Editing an antibody Fv against the DNA-binding protein Ner

The target, Ner: MSLNKRDMAREDIVAELKKRKISLRSLGRQNGLSPHTLKNALDKSYRNGEIIIAKALGMKPEDVWPSRYQSFHNAA

The starting Fv: VH: QVQLVQSGAEVKKPGASVKVSCKASGYTGNNFDIHWVRQAPGQGLEWMGWINPANGNTNYAQKVQGRVTMTADTSTSTAYMDLRSLRSDDTAVYYCAREDDFYPIDVWGQGTTVTVSS VL: DIVMTQTPLSLSVTPGQPASISCKSSQSLLDPNGTNVLYWYLQKPGQPPQLLIYEASNRFSGVPDRFSGSGSGTDFTLKISRVEAEDVGIYYCMQDIHTPITFGQGTKVEIK

Predicted structure:
């Protein structure tokens, strides 16, 4: 059972990006998106944004937002 | 509290160059894009470009492409806009502005008046 | 480039009366997740612009509730329910969905 992980808080995601000198708006532009688009992943499921943000953090999306991926495991 | 303080007014002749500075105070990150926006007398706002201070990437408006260079010095928290081959229609107030993760251009410098006249 | 067209370009308003400013874009400002990437700024006389409304309808911090934004896609409106003397200045809509960032021409609001 792997229920010990919690979603990272939006403030913690932003702070970790800032430590890496990355802003969400600049990351969006650099990935061919509007500078607004990536922040949507902080508020709701948005697969492409989750992949981009997690990659910038050096993490997998399911490690940043475990709750958004846990539905595959709840059948047990 | 983030503040952007710009260099003083400049008077230039056609063909000269101008370099405007924009120093951030109370600002700890260099990860947010710095934008430059100008306003000719009695006219609206015109976006000139942005620079990301952390990686040096830039994007320039087509109208000034080839005449503008934007740079940043992260050790002094200062961005620069260098506009070359000045023309009389470059006479304007030049603003620097910073975005953050959630808001576009929400902190503006006080503006730098550049006058281009013979 | 996305062209932003404001109407009217000038308003003369009796204090306490409403004002309404239209902003139309040449392309949709909806991002893929349904957010309108449209912003309103006020430039008071002798000052740099200040943010009033973000994402078409949200008031920025400290902005009085007499300011409201509405609209979607290509058609947007800023309303001031009761114009006060401090509201004098030039109002700009701005889009930030595509580079280059573009502003409307501005709407000058005056007290008559």
């Amino acid at each position: 059972m792997s229920l010990n992980k919690r979603d990272m808080a939006r403030e913690d995601i932003v702070a970790e990006l800032k430590k890496r000198k990355i802003s969400l708006r600049s990351l969006g532009r650099q990935n061919g998106l509007s500078p607004h688009t990536l922040k949507n992943a902080l508020d709701k499921s948005y697969r492409n944004g989750e992949i981009i943000i997690a990659k910038a953090l050096g993490m997998k999306p399911e490690d940043v937002w475990p709750s958004r991926y846990q539905s595959f495991h709840n059948a047990a | 509290q983030v503040q952007l303080v710009q260099s003083g007014a400049e008077v230039k002749k056609p063909g000269a160059s101008v370099k405007v500075s924009c120093k951030a105070s109370g600002y700890t990150g260099n990860n947010f894009d710095i934008h430059w926006v100008r306003q000719a007398p009695g006219q609206g706002l015109e976006w000139m470009g942005w620079i990301n201070p952390a990686n040096g990437n830039t994007n320039y408006a087509q109208k000034v492409q080839g005449r503008v260079t934007m740079t940043a010095d992260t050790s002094t928290s200062t961005a620069y806009m260098d506009l070359r081959s000045l023309r009389s229609d470059d006479t304007a107030v030049y603003y620097c502005a910073r975005e953050d993760d959630f808001y576009p251009i929400d902190v503006w410098g006080q503006g730098t008046t550049v006058t281009v006249s013979s | 480039d996305i062209v932003m067209t404001q109407t009217p370009l000038s308003l003369s308003v009796t204090p306490g009366q409403p004002a309404s400013i239209s902003c139309k874009s040449s392309q949709s400002l909806l991002d893929p997740n349904g957010t309108n990437v449209l912003y309103w700024y006020l430039q008071k006389p002798g000052q740099p612009p200040q943010l009033l409304i973000y994402e078409a309808s949200n008031r920025f911090s400290g902005v009085p509730d007499r300011f409201s934004g509405s609209g979607s896609g290509t058609d947007f409106t800023l309303k001031i329910s009761r114009v006060e003397a401090e509201d004098v200045g030039i109002y700009y809509c701005m889009q930030d969905i595509h580079t280059p960032i573009t502003f409307g021409q501005g709407t000058k609001v005056e007290i008559k």

The site on Ner includes the helix residues R25, R29 and K39 and a loop carrying P35 and H36. At the start, acidic antibody side chains meet those basic residues, while CDR-H3 also reaches R10 and L24. Antibody residues are marked HC (heavy chain) or LC (light chain) and numbered sequentially along each chain; unmarked residues are Ner's. All structures and binding changes here are computed predictions, not laboratory measurements.

What does HC Y103→S do to the starting design? Predicted binding is greatly improved, and the edit is carried forward. The CDR-H3 tyrosine only grazes R25, whereas the serine makes a backbone hydrogen bond to H36. The pose shifts, and HC D33 switches its salt bridge from R29 to R25. Removing the bulky ring may let the antibody settle more favorably.

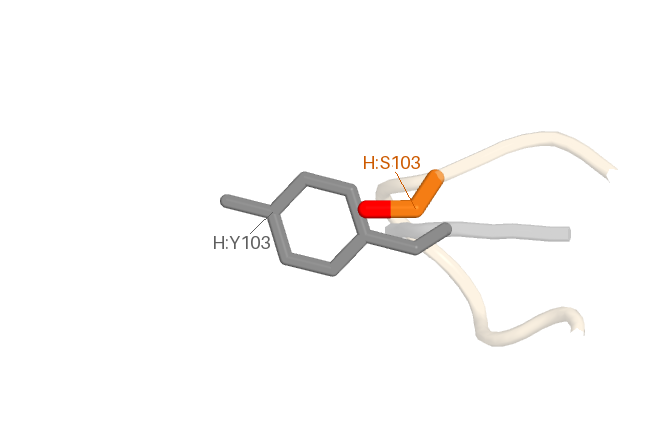
HC Y103→S, with no Ner residue near enough to draw; close-ups show old side chains in gray, new ones in orange and Ner in blue. Dashes in these pictures mark polar contacts in a single prediction; the discussion ignores those that don't recur across predictions.

How does HC E99→D + LC D96→Q compare with the best design so far? It ranks worse. Both positions, in CDR-H3 and CDR-L3, lose salt bridges to R29, although HC D33 gains one. The shorter aspartate hydrogen-bonds to H36 and the neutral glutamine rests against P35, perhaps leaving R29's charge less well matched.

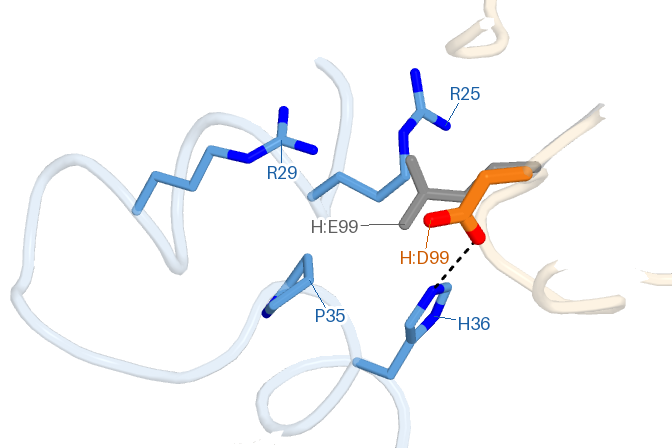
HC E99→D with R25, R29, P35 and H36.

What about LC D96→E? Predicted binding is essentially unchanged, and the edit is not kept. The longer acid preserves the R29 salt bridge and adds contact with P35, to no evident benefit.

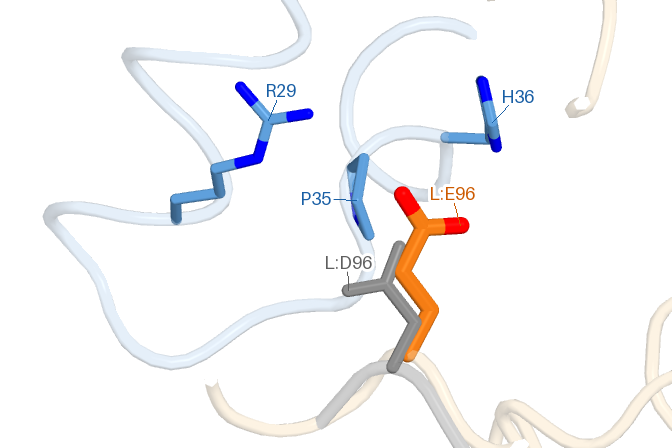
LC D96→E with R29, P35 and H36.

And LC D96→Q alone? This candidate ranks about the same and is set aside. Glutamine trades the R29 salt bridge for P35 contact, while HC D33 picks up R29. The charge here seems dispensable, which points to HC E99→D as the harmful edit in the earlier pair, at least in that combination.

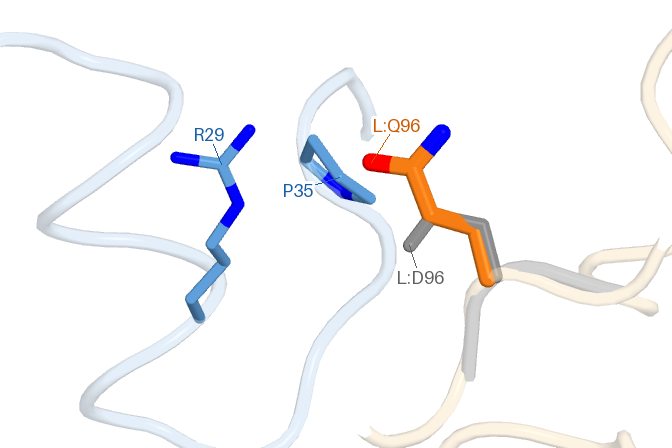
LC D96→Q with R29 and P35.

What follows from HC F102→D? The predicted effect is negative. The CDR-H3 phenylalanine lies against V14, K39 and L42; aspartate instead forms a salt bridge with R10 and a backbone hydrogen bond to K39. These polar links apparently cannot replace a ring covering a largely nonpolar patch.

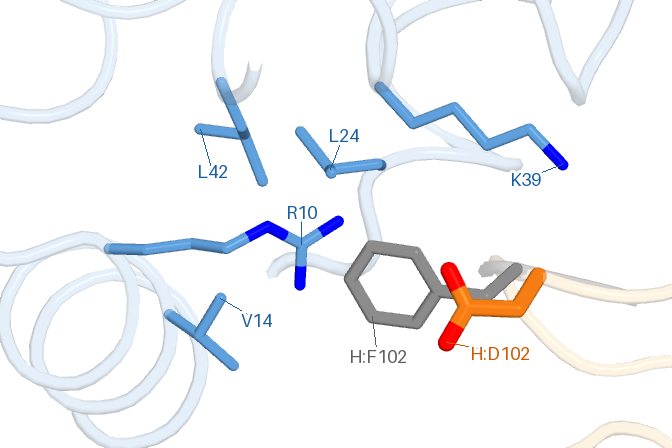
HC F102→D with R10, V14, L24, K39 and L42.

How does HC N52→E fare? It ranks about level with the best design so far, which stays in place. The CDR-H2 asparagine only brushes R25, and the glutamate only brushes S23 and S26, so the added charge finds no partner.

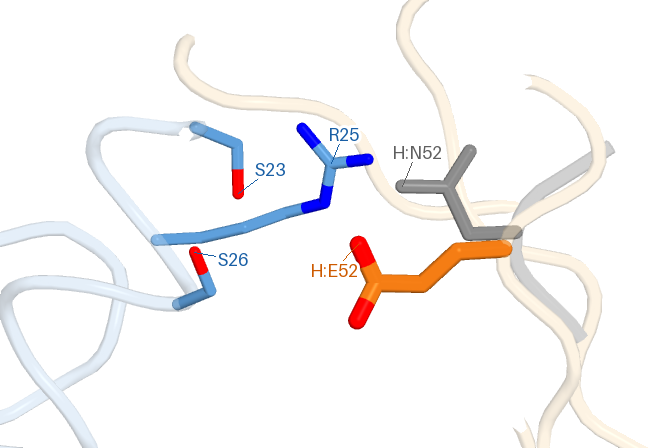
HC N52→E with S23, R25 and S26.

What is the effect of HC N31→D + LC D96→E? Predicted binding is improved, and both edits are carried forward. In CDR-H1, a hydrogen bond to R25 becomes a salt bridge. LC E96 rests on P35, giving up R29 as HC D33 gains it. Since the LC edit alone makes little difference, the new charge pair with R25 is the likelier cause, though the edits may cooperate.

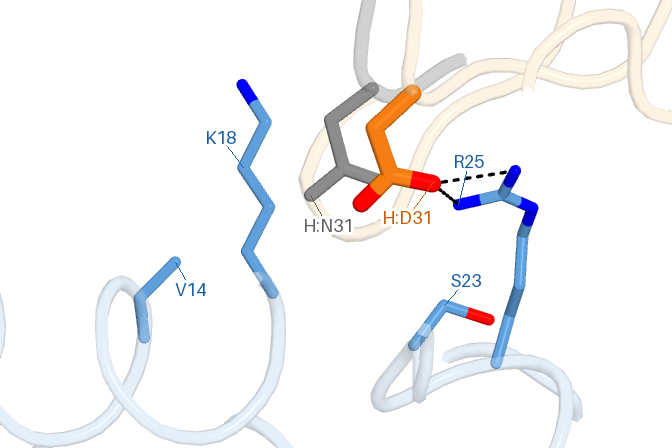
HC N31→D with V14, K18, S23 and R25.

Where does HC D33→S + LC D31→L rank? It ranks far worse. Beforehand, HC D33 pairs with R25 and R29, and LC D31 in CDR-L1 hydrogen-bonds to T37 and the S34 backbone. Serine lacks the charge and leucine the polar atoms for those roles. The candidate cannot be placed reliably on Ner, and either edit could be responsible.

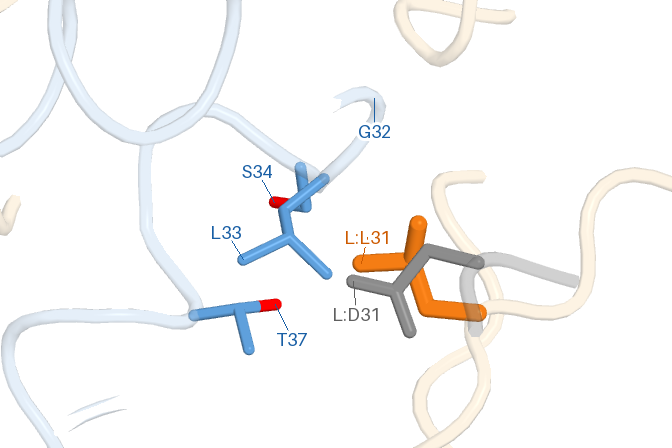
LC D31→L, overlaid on the earlier design's pose, with G32, L33, S34 and T37.

What happens with HC D33→W + HC S103→N? By the model, this candidate is much less likely to bind, and its pose is uncertain. Tryptophan puts a large neutral ring where an acid meets R25 and R29. That seems costlier than replacing HC S103, which now only skims H36, but the effects are not separated.

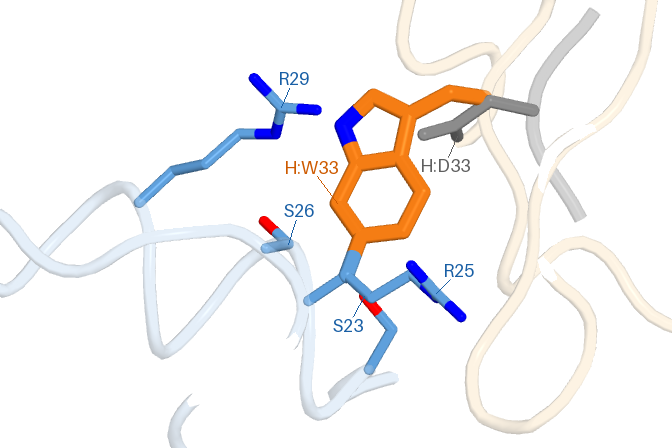
HC D33→W with S23, R25, S26 and R29.

What does HC D33→G do by itself? The predicted effect is strongly negative. Glycine loses the salt bridges to R25 and R29 and keeps no consistent contact. The pose shifts, and HC D31 loses its R25 salt bridge while HC E99 gains one. HC D33 therefore appears to anchor the antibody on the two arginines.

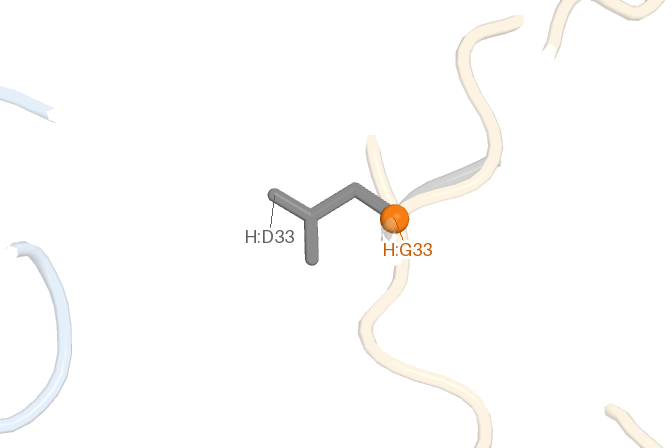
HC D33→G, with the old binder overlaid on the new pose and no Ner residue near enough to draw.

How does the neighboring edit HC F32→D turn out? Predicted binding is reduced. Both side chains scarcely reach R25, but HC D31 loses its salt bridge to that arginine. A third consecutive aspartate may unsettle CDR-H1 through charge repulsion.

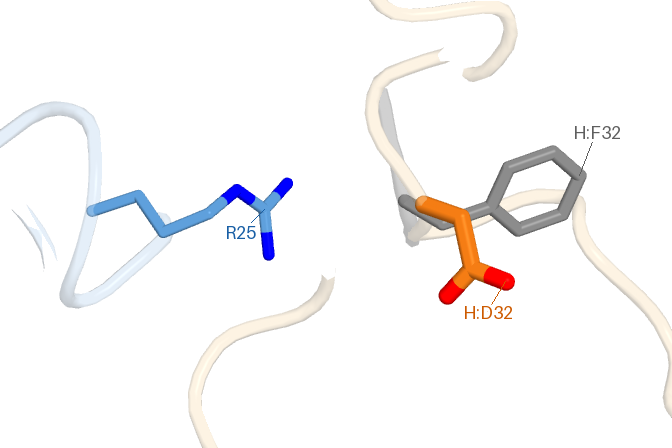
HC F32→D with R25.

What about HC F32→N + HC E99→L? The candidate ranks far worse, with no dependable pose. HC F32 has little contact to lose, whereas leucine cannot reproduce HC E99's salt bridge to R29 or hydrogen bond to H36. Losing that acid is a plausible cause, though a change in CDR-H1 shape may contribute.

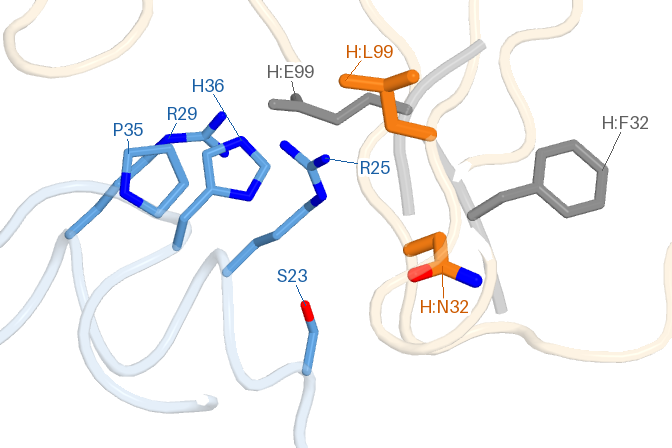
HC F32→N + HC E99→L with S23, R25, R29, P35 and H36.

What comes of HC D101→G? Predicted binding is sharply reduced, and the model finds no trustworthy placement. This CDR-H3 aspartate sits against S23 and L24, hydrogen-bonds to the backbone of L24 and R25, and pairs with R25's charge. Glycine removes the side chain and may also loosen the loop.

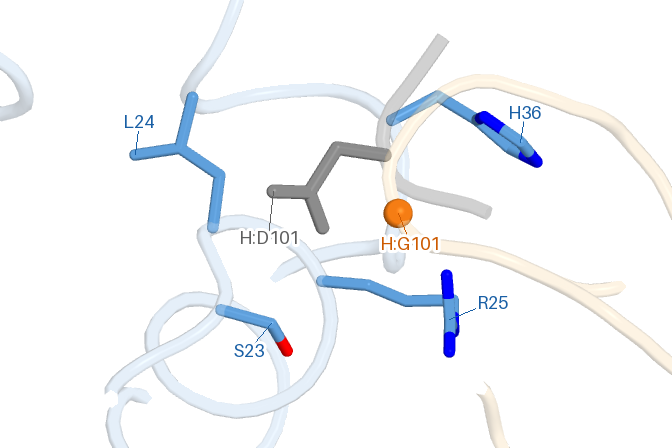
HC D101→G with S23, L24, R25 and H36.

How does HC D33→N + HC D101→N compare? It is far less likely to bind, by the model, and its contacts cannot be assigned with confidence. Asparagine resembles aspartate in size but cannot form the salt bridges to R25 and R29. Shape alone thus seems insufficient at one or both positions.

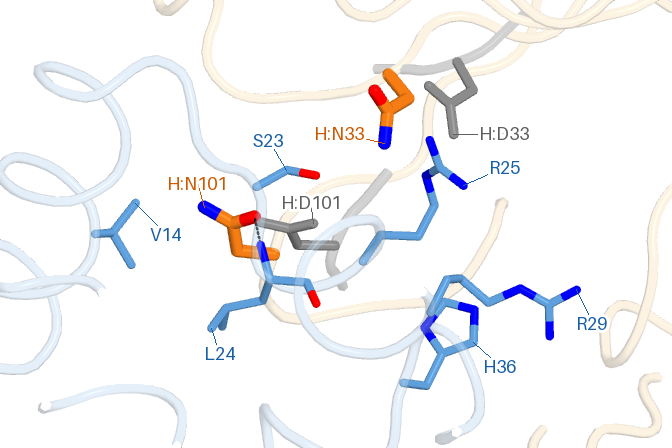
HC D33→N + HC D101→N with V14, S23, L24, R25, R29 and H36.

What does HC F32→M + LC V37→A do? The predicted effect is positive, and both edits are carried forward. Methionine, like phenylalanine, hardly meets R25. In CDR-L1, alanine makes less contact with S34 than valine does, and nearby LC T35 gains a hydrogen bond to T37. The smaller residue may let that loop adjust, but neither edit is tested alone.

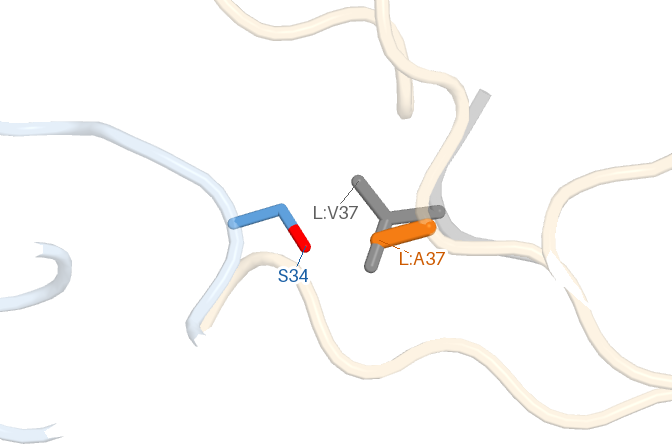
LC V37→A with S34.

Where does HC D101→S stand? It ranks far worse than the best design so far. Serine still touches L24 and hydrogen-bonds to R25, but the salt bridge and the bonds to the L24 and R25 backbone disappear. A hydroxyl apparently cannot do the carboxylate's several jobs.

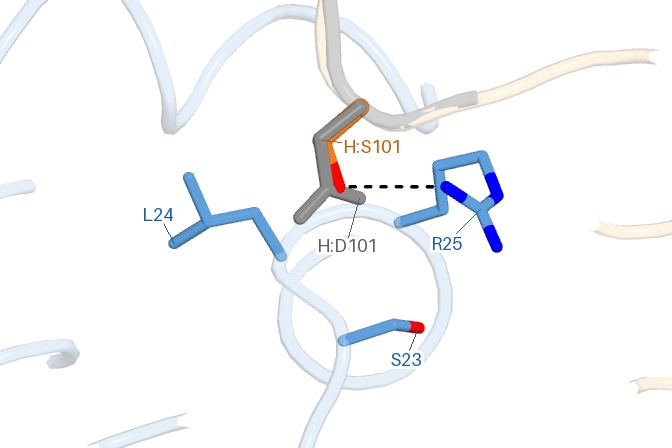
HC D101→S with S23, L24 and R25.

What is the result of LC D31→L + LC E96→I? Predicted binding is greatly reduced, and no reliable pose emerges. Leucine cannot make LC D31's hydrogen bonds to S34 and T37, while isoleucine replaces a residue resting on P35. Both candidates containing LC D31→L fare badly, which casts suspicion on that edit without isolating it.

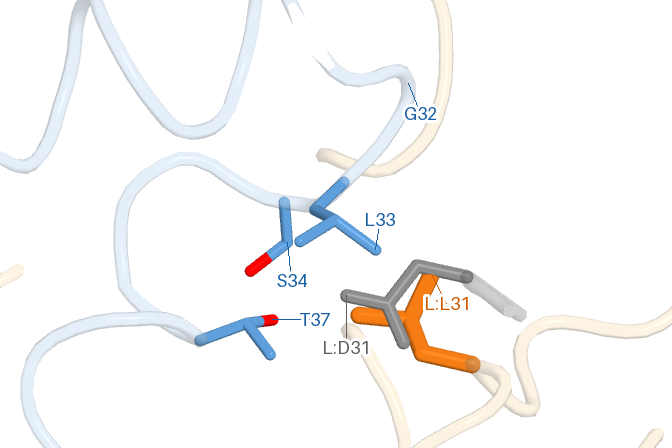
LC D31→L with G32, L33, S34 and T37.

How does LC Y39→S fare? The predicted effect is negative. The CDR-L1 tyrosine lightly touches S34 and H36, and serine makes no lasting contact. Elsewhere, HC D33 loses its R29 salt bridge while LC E55 gains one with K39. The contacts do not clearly explain the result; the ring may support neighboring loops.

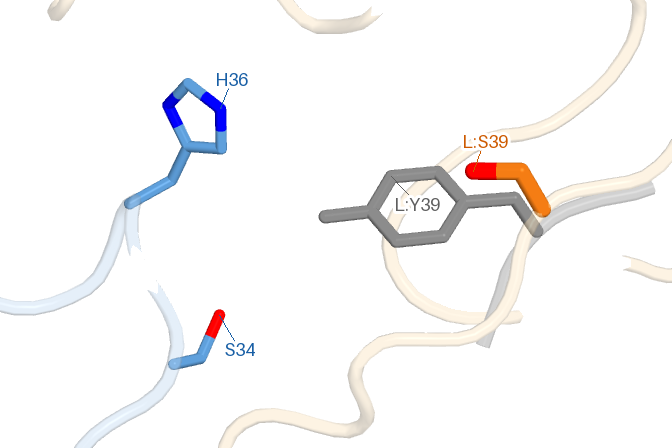
LC Y39→S with S34 and H36.

The best design overall carries HC N31→D + HC F32→M + HC Y103→S + LC V37→A + LC D96→E. It ranks far better than the start, and its interface is predicted with confidence.

Its sequence: VH: QVQLVQSGAEVKKPGASVKVSCKASGYTGNDMDIHWVRQAPGQGLEWMGWINPANGNTNYAQKVQGRVTMTADTSTSTAYMDLRSLRSDDTAVYYCAREDDFSPIDVWGQGTTVTVSS VL: DIVMTQTPLSLSVTPGQPASISCKSSQSLLDPNGTNALYWYLQKPGQPPQLLIYEASNRFSGVPDRFSGSGSGTDFTLKISRVEAEDVGIYYCMQEIHTPITFGQGTKVEIK

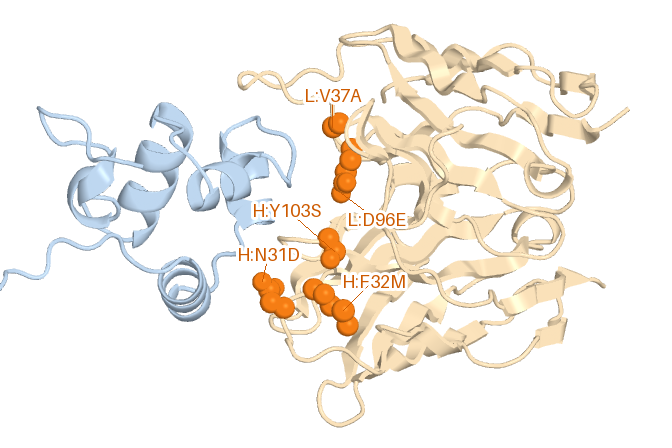
The final complex, with Ner in pale blue, the Fv in pale orange and side chains that differ from the start as orange spheres.

Against Ner, the predictions favor well-placed acids around R25 and R29. HC D33 pairs with both, HC D31 with R25, and HC E99 with R29 while also bonding to H36. HC D101 engages both R25's charge and the backbone of L24 and R25. Beside this cluster, they favor a hydrophobic ring, HC F102, against V14, L24, K39 and L42, and a small serine over tyrosine at HC 103. Less certainly, they favor polar contacts from LC D31 and LC T35 around S34 and T37.

LC 96 tolerates aspartate, glutamate or glutamine, but extra negative charge is no general remedy: it brings no predicted gain at HC 52 and a loss at HC 32 and HC 102. The predictions argue against trimming LC Y39 to serine, probably against shortening or neutralizing HC E99, and most firmly against removing the carboxylate of HC D33 or HC D101.